Redesigning a minibinder against a Coffea ATP-dependent DNA helicase

The target, a Coffea ATP-dependent DNA helicase or possibly one domain of it: MGKSIADFHFVSDELSPGYTERLTKEIESKRNLVVPPDDLLLPQMLNSNQKLAYDLIIKACSSLEGQAFFVDDFGGTDKTFLYRALLATLRSQNHVALAVATFGIAASILPGVRTAHSRFKIPLDFSKTKSCQLSKQSSAAKLISESKLILWDEASMAKRDTIEAFDKLLKDLMDSDLPFGGKVIVFCGDFR

The starting design, a minibinder of 64 residues: MISLLYSIFRKLVKLLRSYGNDDSITIGRYEPDGDNPTFHFYLADPEIEAEVQALGKELLEEAQ

The site centred on the target strand running from Q67 to D73. The binder's first strand paired with it, forming backbone hydrogen bonds from T26, G28 and Y30 to target D72, F70 and A68. The binder's first helix covered target F70, I163, F180 and F191, while Y42, in its second strand, rested on L52 and L56 of a target helix.

All structures and binding effects described here were computed, and none was measured. Each trial was compared with the parent, meaning the best design up to that point.

1. A44->V enlarged a binder loop residue that only grazed target S48 and N49. The substitution was expected to enhance affinity and was carried forward. The valine had no lasting contact with the target, and binder I27 lost its contact with target L56, so the contacts did not explain the gain. A branched side chain may have steadied the loop.

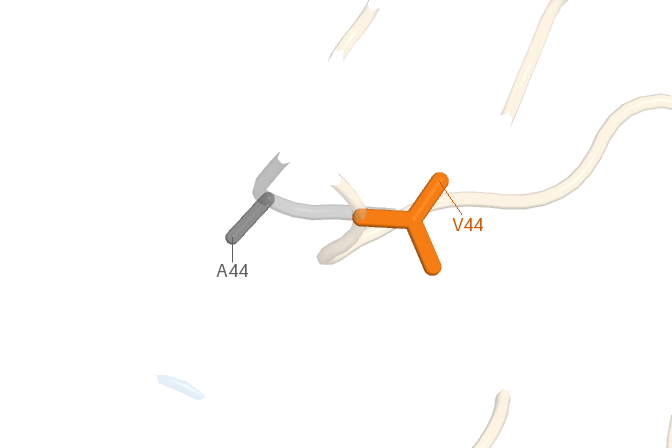
A44->V, with the old binder laid onto the new pose, the old side chain gray and the new one orange; target residues, blue in close-ups, are too distant to appear here. Throughout, dashed lines are the polar contacts of just the one model drawn; the description keeps to bonds found in a majority of the models.

2. I25->L moved the branch point of a binder loop side chain that lay against target Q50, D73 and D78. Predicted affinity stayed about the same, and the parent was kept. Of those partners, leucine retained only Q50, which suggested that isoleucine's contacts with the aspartates were worth little.

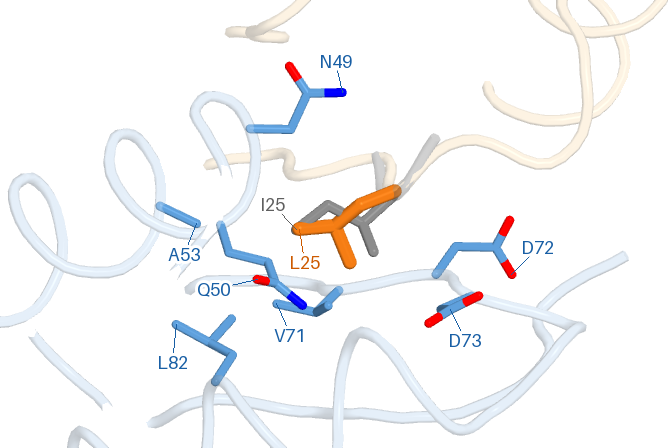
I25->L among target residues including Q50, V71, D73 and L82.

3. In the binder's first strand, R29->K exchanged one positive side chain for another where arginine leaned on target Q67 and F69. No appreciable change in affinity was expected, so the parent stood. Lysine touched the same residues, and binder V44 settled against target S48 and N49. The long, flexible stem common to arginine and lysine probably sufficed for this surface.

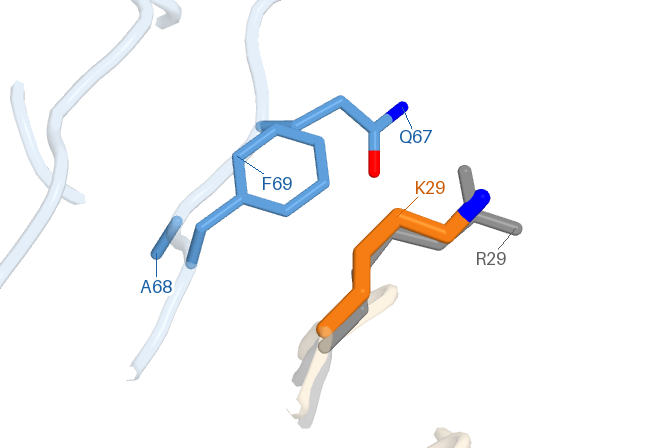
R29->K beside target Q67, A68 and F69.

4. L43->I altered a binder loop residue in contact with target N49 and L52. The substitution left expected affinity essentially unchanged and was not retained. Isoleucine made no consistent contact with the target. Since losing the leucine's packing cost so little, this position probably contributed little to the interface.

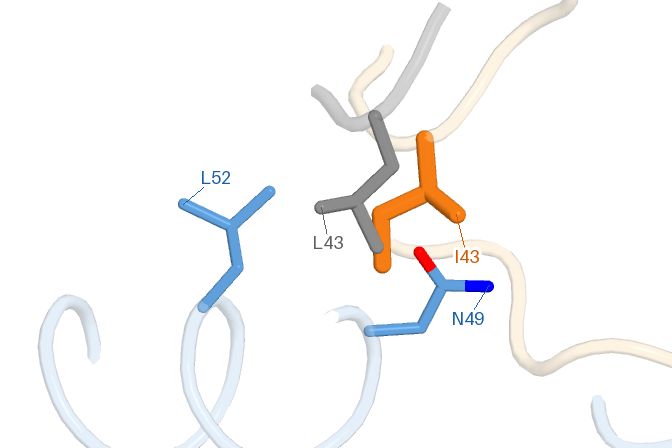
L43->I with target N49 and L52.

5. G28->Y added an aromatic side chain to the binder's first strand, where glycine formed a backbone hydrogen bond with target F70. This was expected to reduce affinity, and glycine stayed. The variant could not be placed reliably on the target, so its contacts were unknown. One possibility was that the paired strands left no room for a ring at this position.

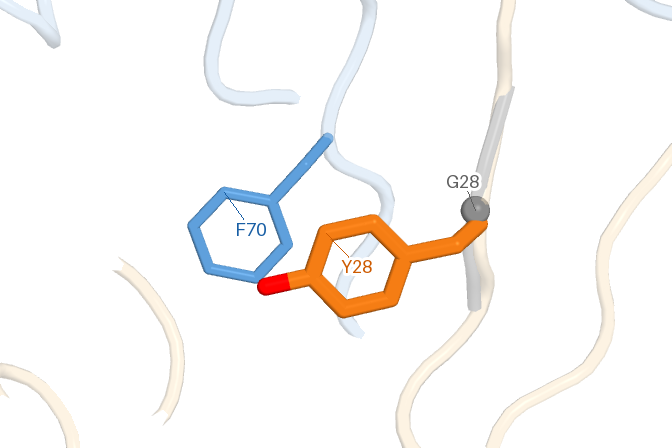
G28->Y next to target F70.

6. R17->L removed a charge from the binder's first helix, where arginine formed a salt bridge with target D72 and touched target F74. Affinity was predicted to be much the same, and the parent remained. Leucine lay against target R192 instead. The salt bridge may have been worth little, as is common when water competes for the charges, or the new packing may have made up for it.

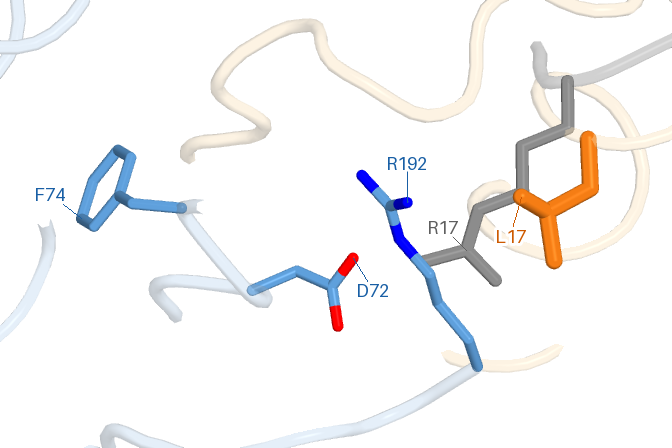
R17->L near target D72, F74 and R192.

7. T26->I replaced a small polar side chain in the binder's first strand, at a residue whose backbone was hydrogen-bonded to that of target D72. The substitution was expected to enhance affinity greatly, and the design carrying A44->V/T26->I became the parent. The backbone bond persisted. Binder D22 and E31 gained contacts with target F74 and Q67, respectively, while binder I27 drew away from target I57, F69 and V71. Isoleucine itself added no target contact, so the benefit was probably indirect: a hydrophobic residue well suited to strands may have supported the binder's fold along the pairing edge.

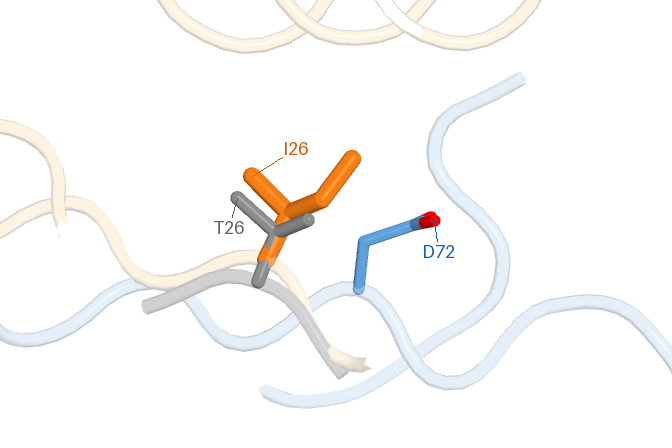
T26->I beside target D72.

8. R10->K kept the positive charge at a binder helix position where arginine hydrogen-bonded to the backbone of target S156 and lay against target F191. A large reduction in affinity was expected, and the substitution was dropped. Lysine still touched F191 but lost the hydrogen bond, and new bonds from binder S3 and S24 to target R160 and N49 did not compensate. Charge alone was apparently insufficient; the reach and geometry of arginine's guanidinium group seemed to matter.

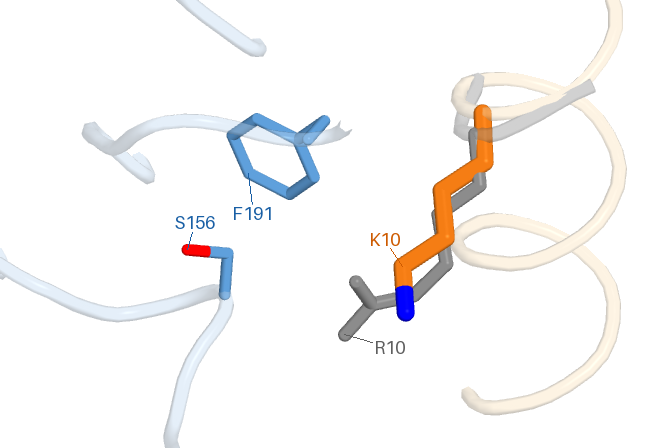
R10->K with target S156 and F191.

9. Y42->W put a larger ring in the binder's second strand, where tyrosine rested on target L56. Tryptophan was expected to reduce affinity, so the parent was kept. It reached target L52 as well as L56, but binder D22 and E31 lost their contacts with target F74 and Q67. Accommodating the bulkier ring may have shifted the binder at a cost elsewhere.

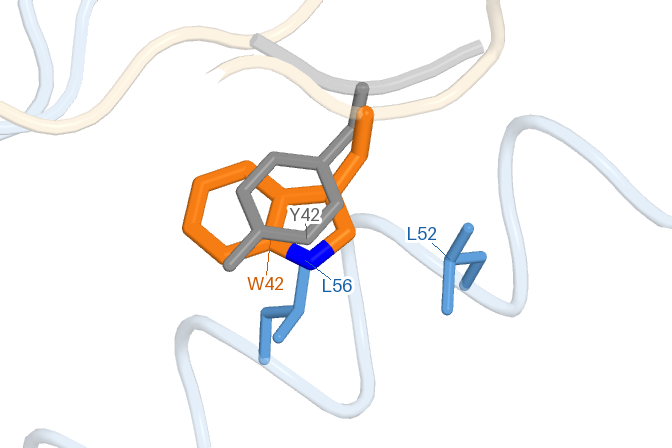
Y42->W against target L52 and L56.

10. P32->Y changed the binder loop residue just after the first strand, a proline that sat against target P179. The variant was set aside because it was expected to reduce affinity sharply. Tyrosine touched both L178 and P179 of the target, while the neighbouring binder E31 lost contact with target Q67. Proline restricts the backbone, and that restraint was probably more useful here than a wider contact surface.

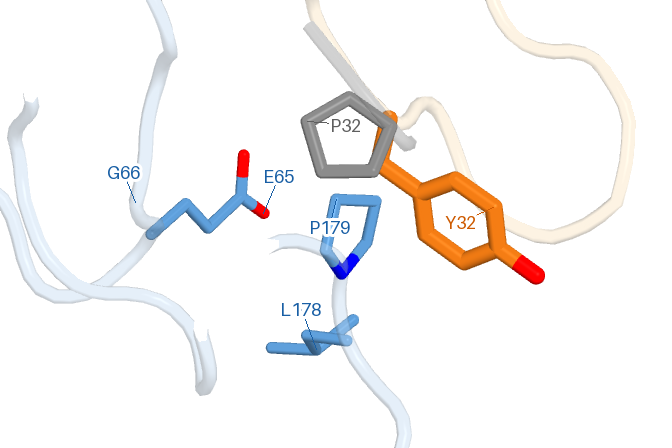
P32->Y near target E65, G66, L178 and P179.

11. R29->Y placed a ring where the binder's arginine, in this parent, hydrogen-bonded to target Q67 and touched target F69. This was expected to reduce affinity substantially, and the parent stood. Tyrosine contacted both residues without the hydrogen bond, and binder E31 came away from Q67. Because lysine had been tolerated with no such bond, the likelier causes were the rigid, bulky ring or the loss of charge.

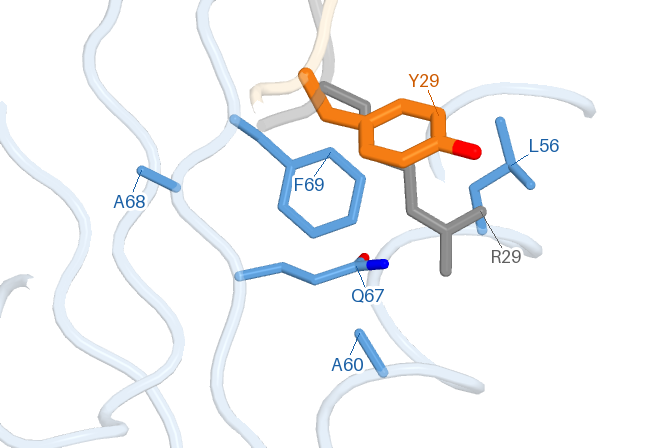
R29->Y among target L56, A60, Q67, A68 and F69.

12. I27->Y enlarged a residue of the binder's first strand that touched A53 in the target helix. Affinity was predicted to fall steeply, so isoleucine was retained. The tyrosine met target L52, A53, L56 and V71. A broader contact need not be a better fit: wedged between the target's helix and strand, the ring may have strained the pairing or buried its hydroxyl without a partner.

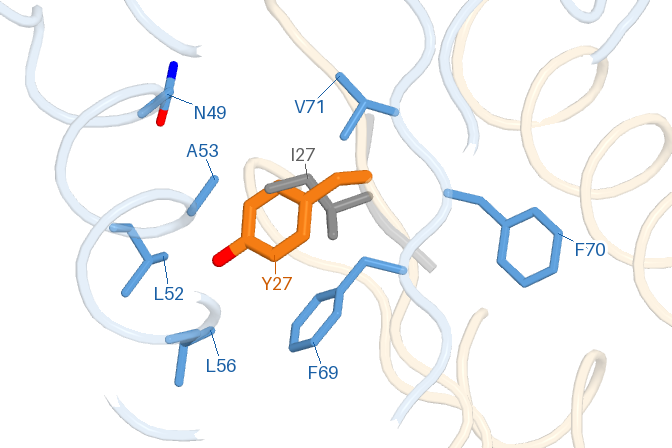
I27->Y surrounded by target residues including L52, A53, L56 and V71.

13. R29->L gave the binder an uncharged aliphatic residue in place of the arginine that bonded to target Q67 and lay on target F69. Expected affinity hardly moved, and the parent was unchanged. Leucine rested against both residues, while binder I2 gained contacts with target F70 and F187. Neither the charge nor the hydrogen bond therefore seemed essential at position 29, leaving ring size or shape as the best explanation for the tyrosine result.

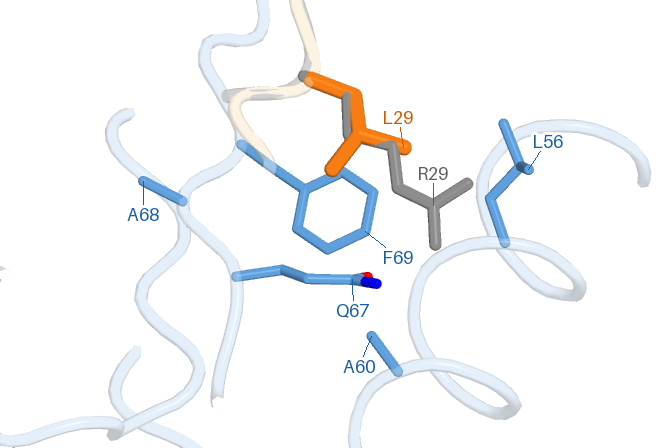
R29->L with nearby target residues including Q67 and F69.

14. Y42->F removed the hydroxyl from the binder tyrosine lying on target L56. The substitution was expected to reduce affinity and was not carried forward. Phenylalanine kept the L56 contact, but, as with tryptophan, binder D22 and E31 parted from target F74 and Q67. The hydroxyl had shown no hydrogen bond to the target, so the local contacts did not explain the preference. Tyrosine may have helped to maintain the binder's shape or orientation.

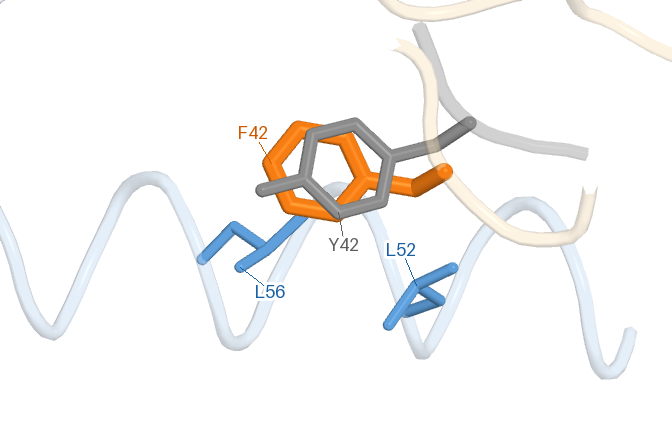
Y42->F beside target L52 and L56.

15. R10->E reversed the charge of the binder arginine that bonded to the backbone of target S156 and touched target F191. Reduced affinity was expected, and arginine stayed. Glutamate kept the F191 contact and formed a salt bridge with target R160, but lost the backbone bond. That loss, shared with lysine, plausibly explained both results, and the new salt bridge may have been why glutamate fared less badly.

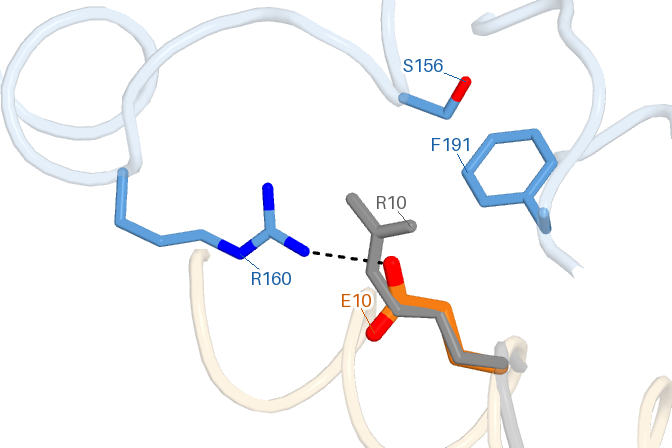
R10->E with target S156, R160 and F191.

16. I25->M introduced a longer, unbranched side chain into the binder loop, where isoleucine now only brushed target N49, V71 and D72. Methionine was expected to enhance affinity, making A44->V/T26->I/I25->M the parent. It nestled against target V71, D78 and L82. In the binder helix, I2 also gained contacts with target F70 and F187, and S3 hydrogen-bonded to target R160. Methionine's length and flexibility probably let it settle on a largely hydrophobic patch that neither isoleucine here nor leucine in an earlier parent had engaged well.

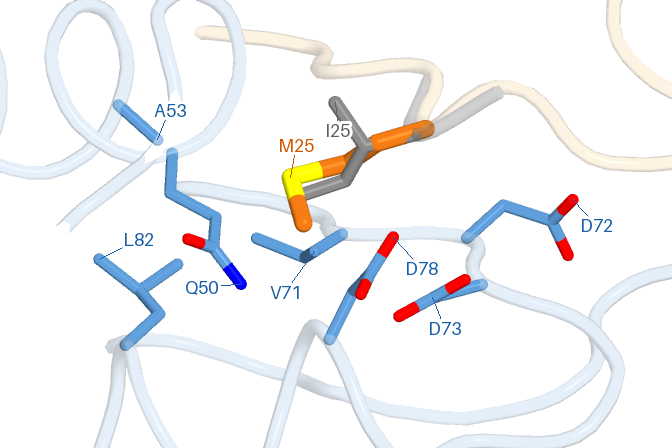
I25->M among target residues including V71, D78 and L82.

17. Y42->W was tried in this new parent, where the binder's tyrosine touched both L52 and L56 of the target. Here it was expected to reduce affinity severely, and it was discarded. Tryptophan touched the same leucines, while binder I2 traded target F70 and F187 for D167, and binder F9 lost target V71. The larger ring gained no new partner and seemed to unsettle the helix, which could account for the heavier penalty.

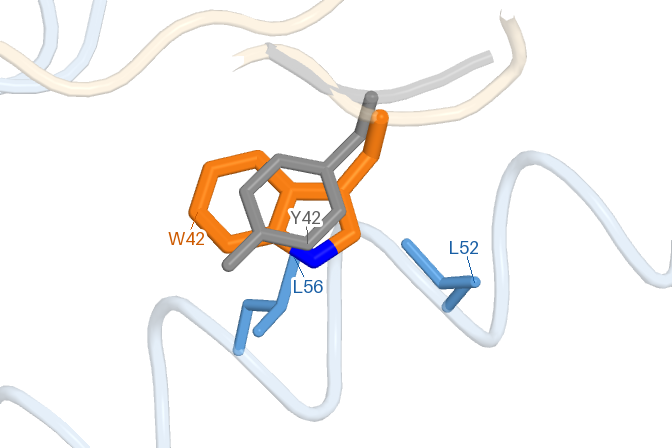
Y42->W in the M25 parent, with target L52 and L56.

18. K14->R exchanged positive residues in the binder's first helix, where lysine lay alongside target R192. The effect on affinity was expected to be negligible, and lysine was kept. Arginine made the same contact, suggesting that either long side chain served and that the guanidinium group found no additional partner.

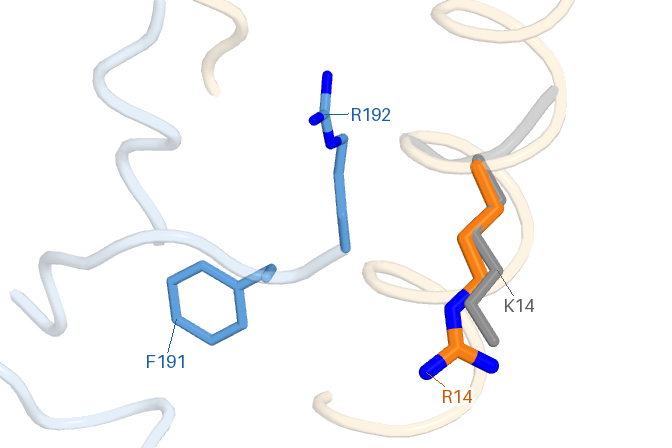
K14->R near target F191 and R192.

The best design overall came from trial 16 and carried I25->M/T26->I/A44->V, which together were expected to enhance affinity greatly over the starting design.

Its sequence: MISLLYSIFRKLVKLLRSYGNDDSMIIGRYEPDGDNPTFHFYLVDPEIEAEVQALGKELLEEAQ

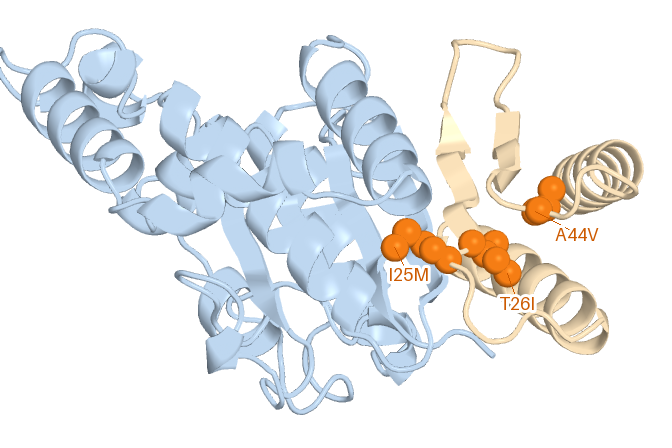
The final complex, with the target pale blue, the binder pale orange and the substituted binder side chains M25, I26 and V44 as orange spheres.

The predictions favored a binder that paired a strand with target A68, F70 and D72 through the backbone of its own residues 30, 28 and 26, and laid a helix over the adjoining hydrophobic surface. Binder I2, L5, Y6, F9 and F39 gathered around target F70, although none was varied. In the helix, position 10 called for arginine, which reached the backbone of target S156 and F191 in the final model. Elsewhere on the binder, the preferred residues were a long, flexible methionine at 25 to reach target V71 and L82, isoleucine at 26, tyrosine at 42 over target L52 and L56, and valine at 44. The benefits at 26 and 44 appeared to be indirect.

Binder positions 14, 17 and 43 tolerated the replacements tried, and position 29 accepted lysine or leucine. The predictions argued against lysine or glutamate at 10, phenylalanine or tryptophan at 42, and tyrosine in place of I27, G28, R29 or P32. Along the pairing strand and the loop after it, they favored the existing shapes over added aromatic bulk, even when the larger residue touched more of the target.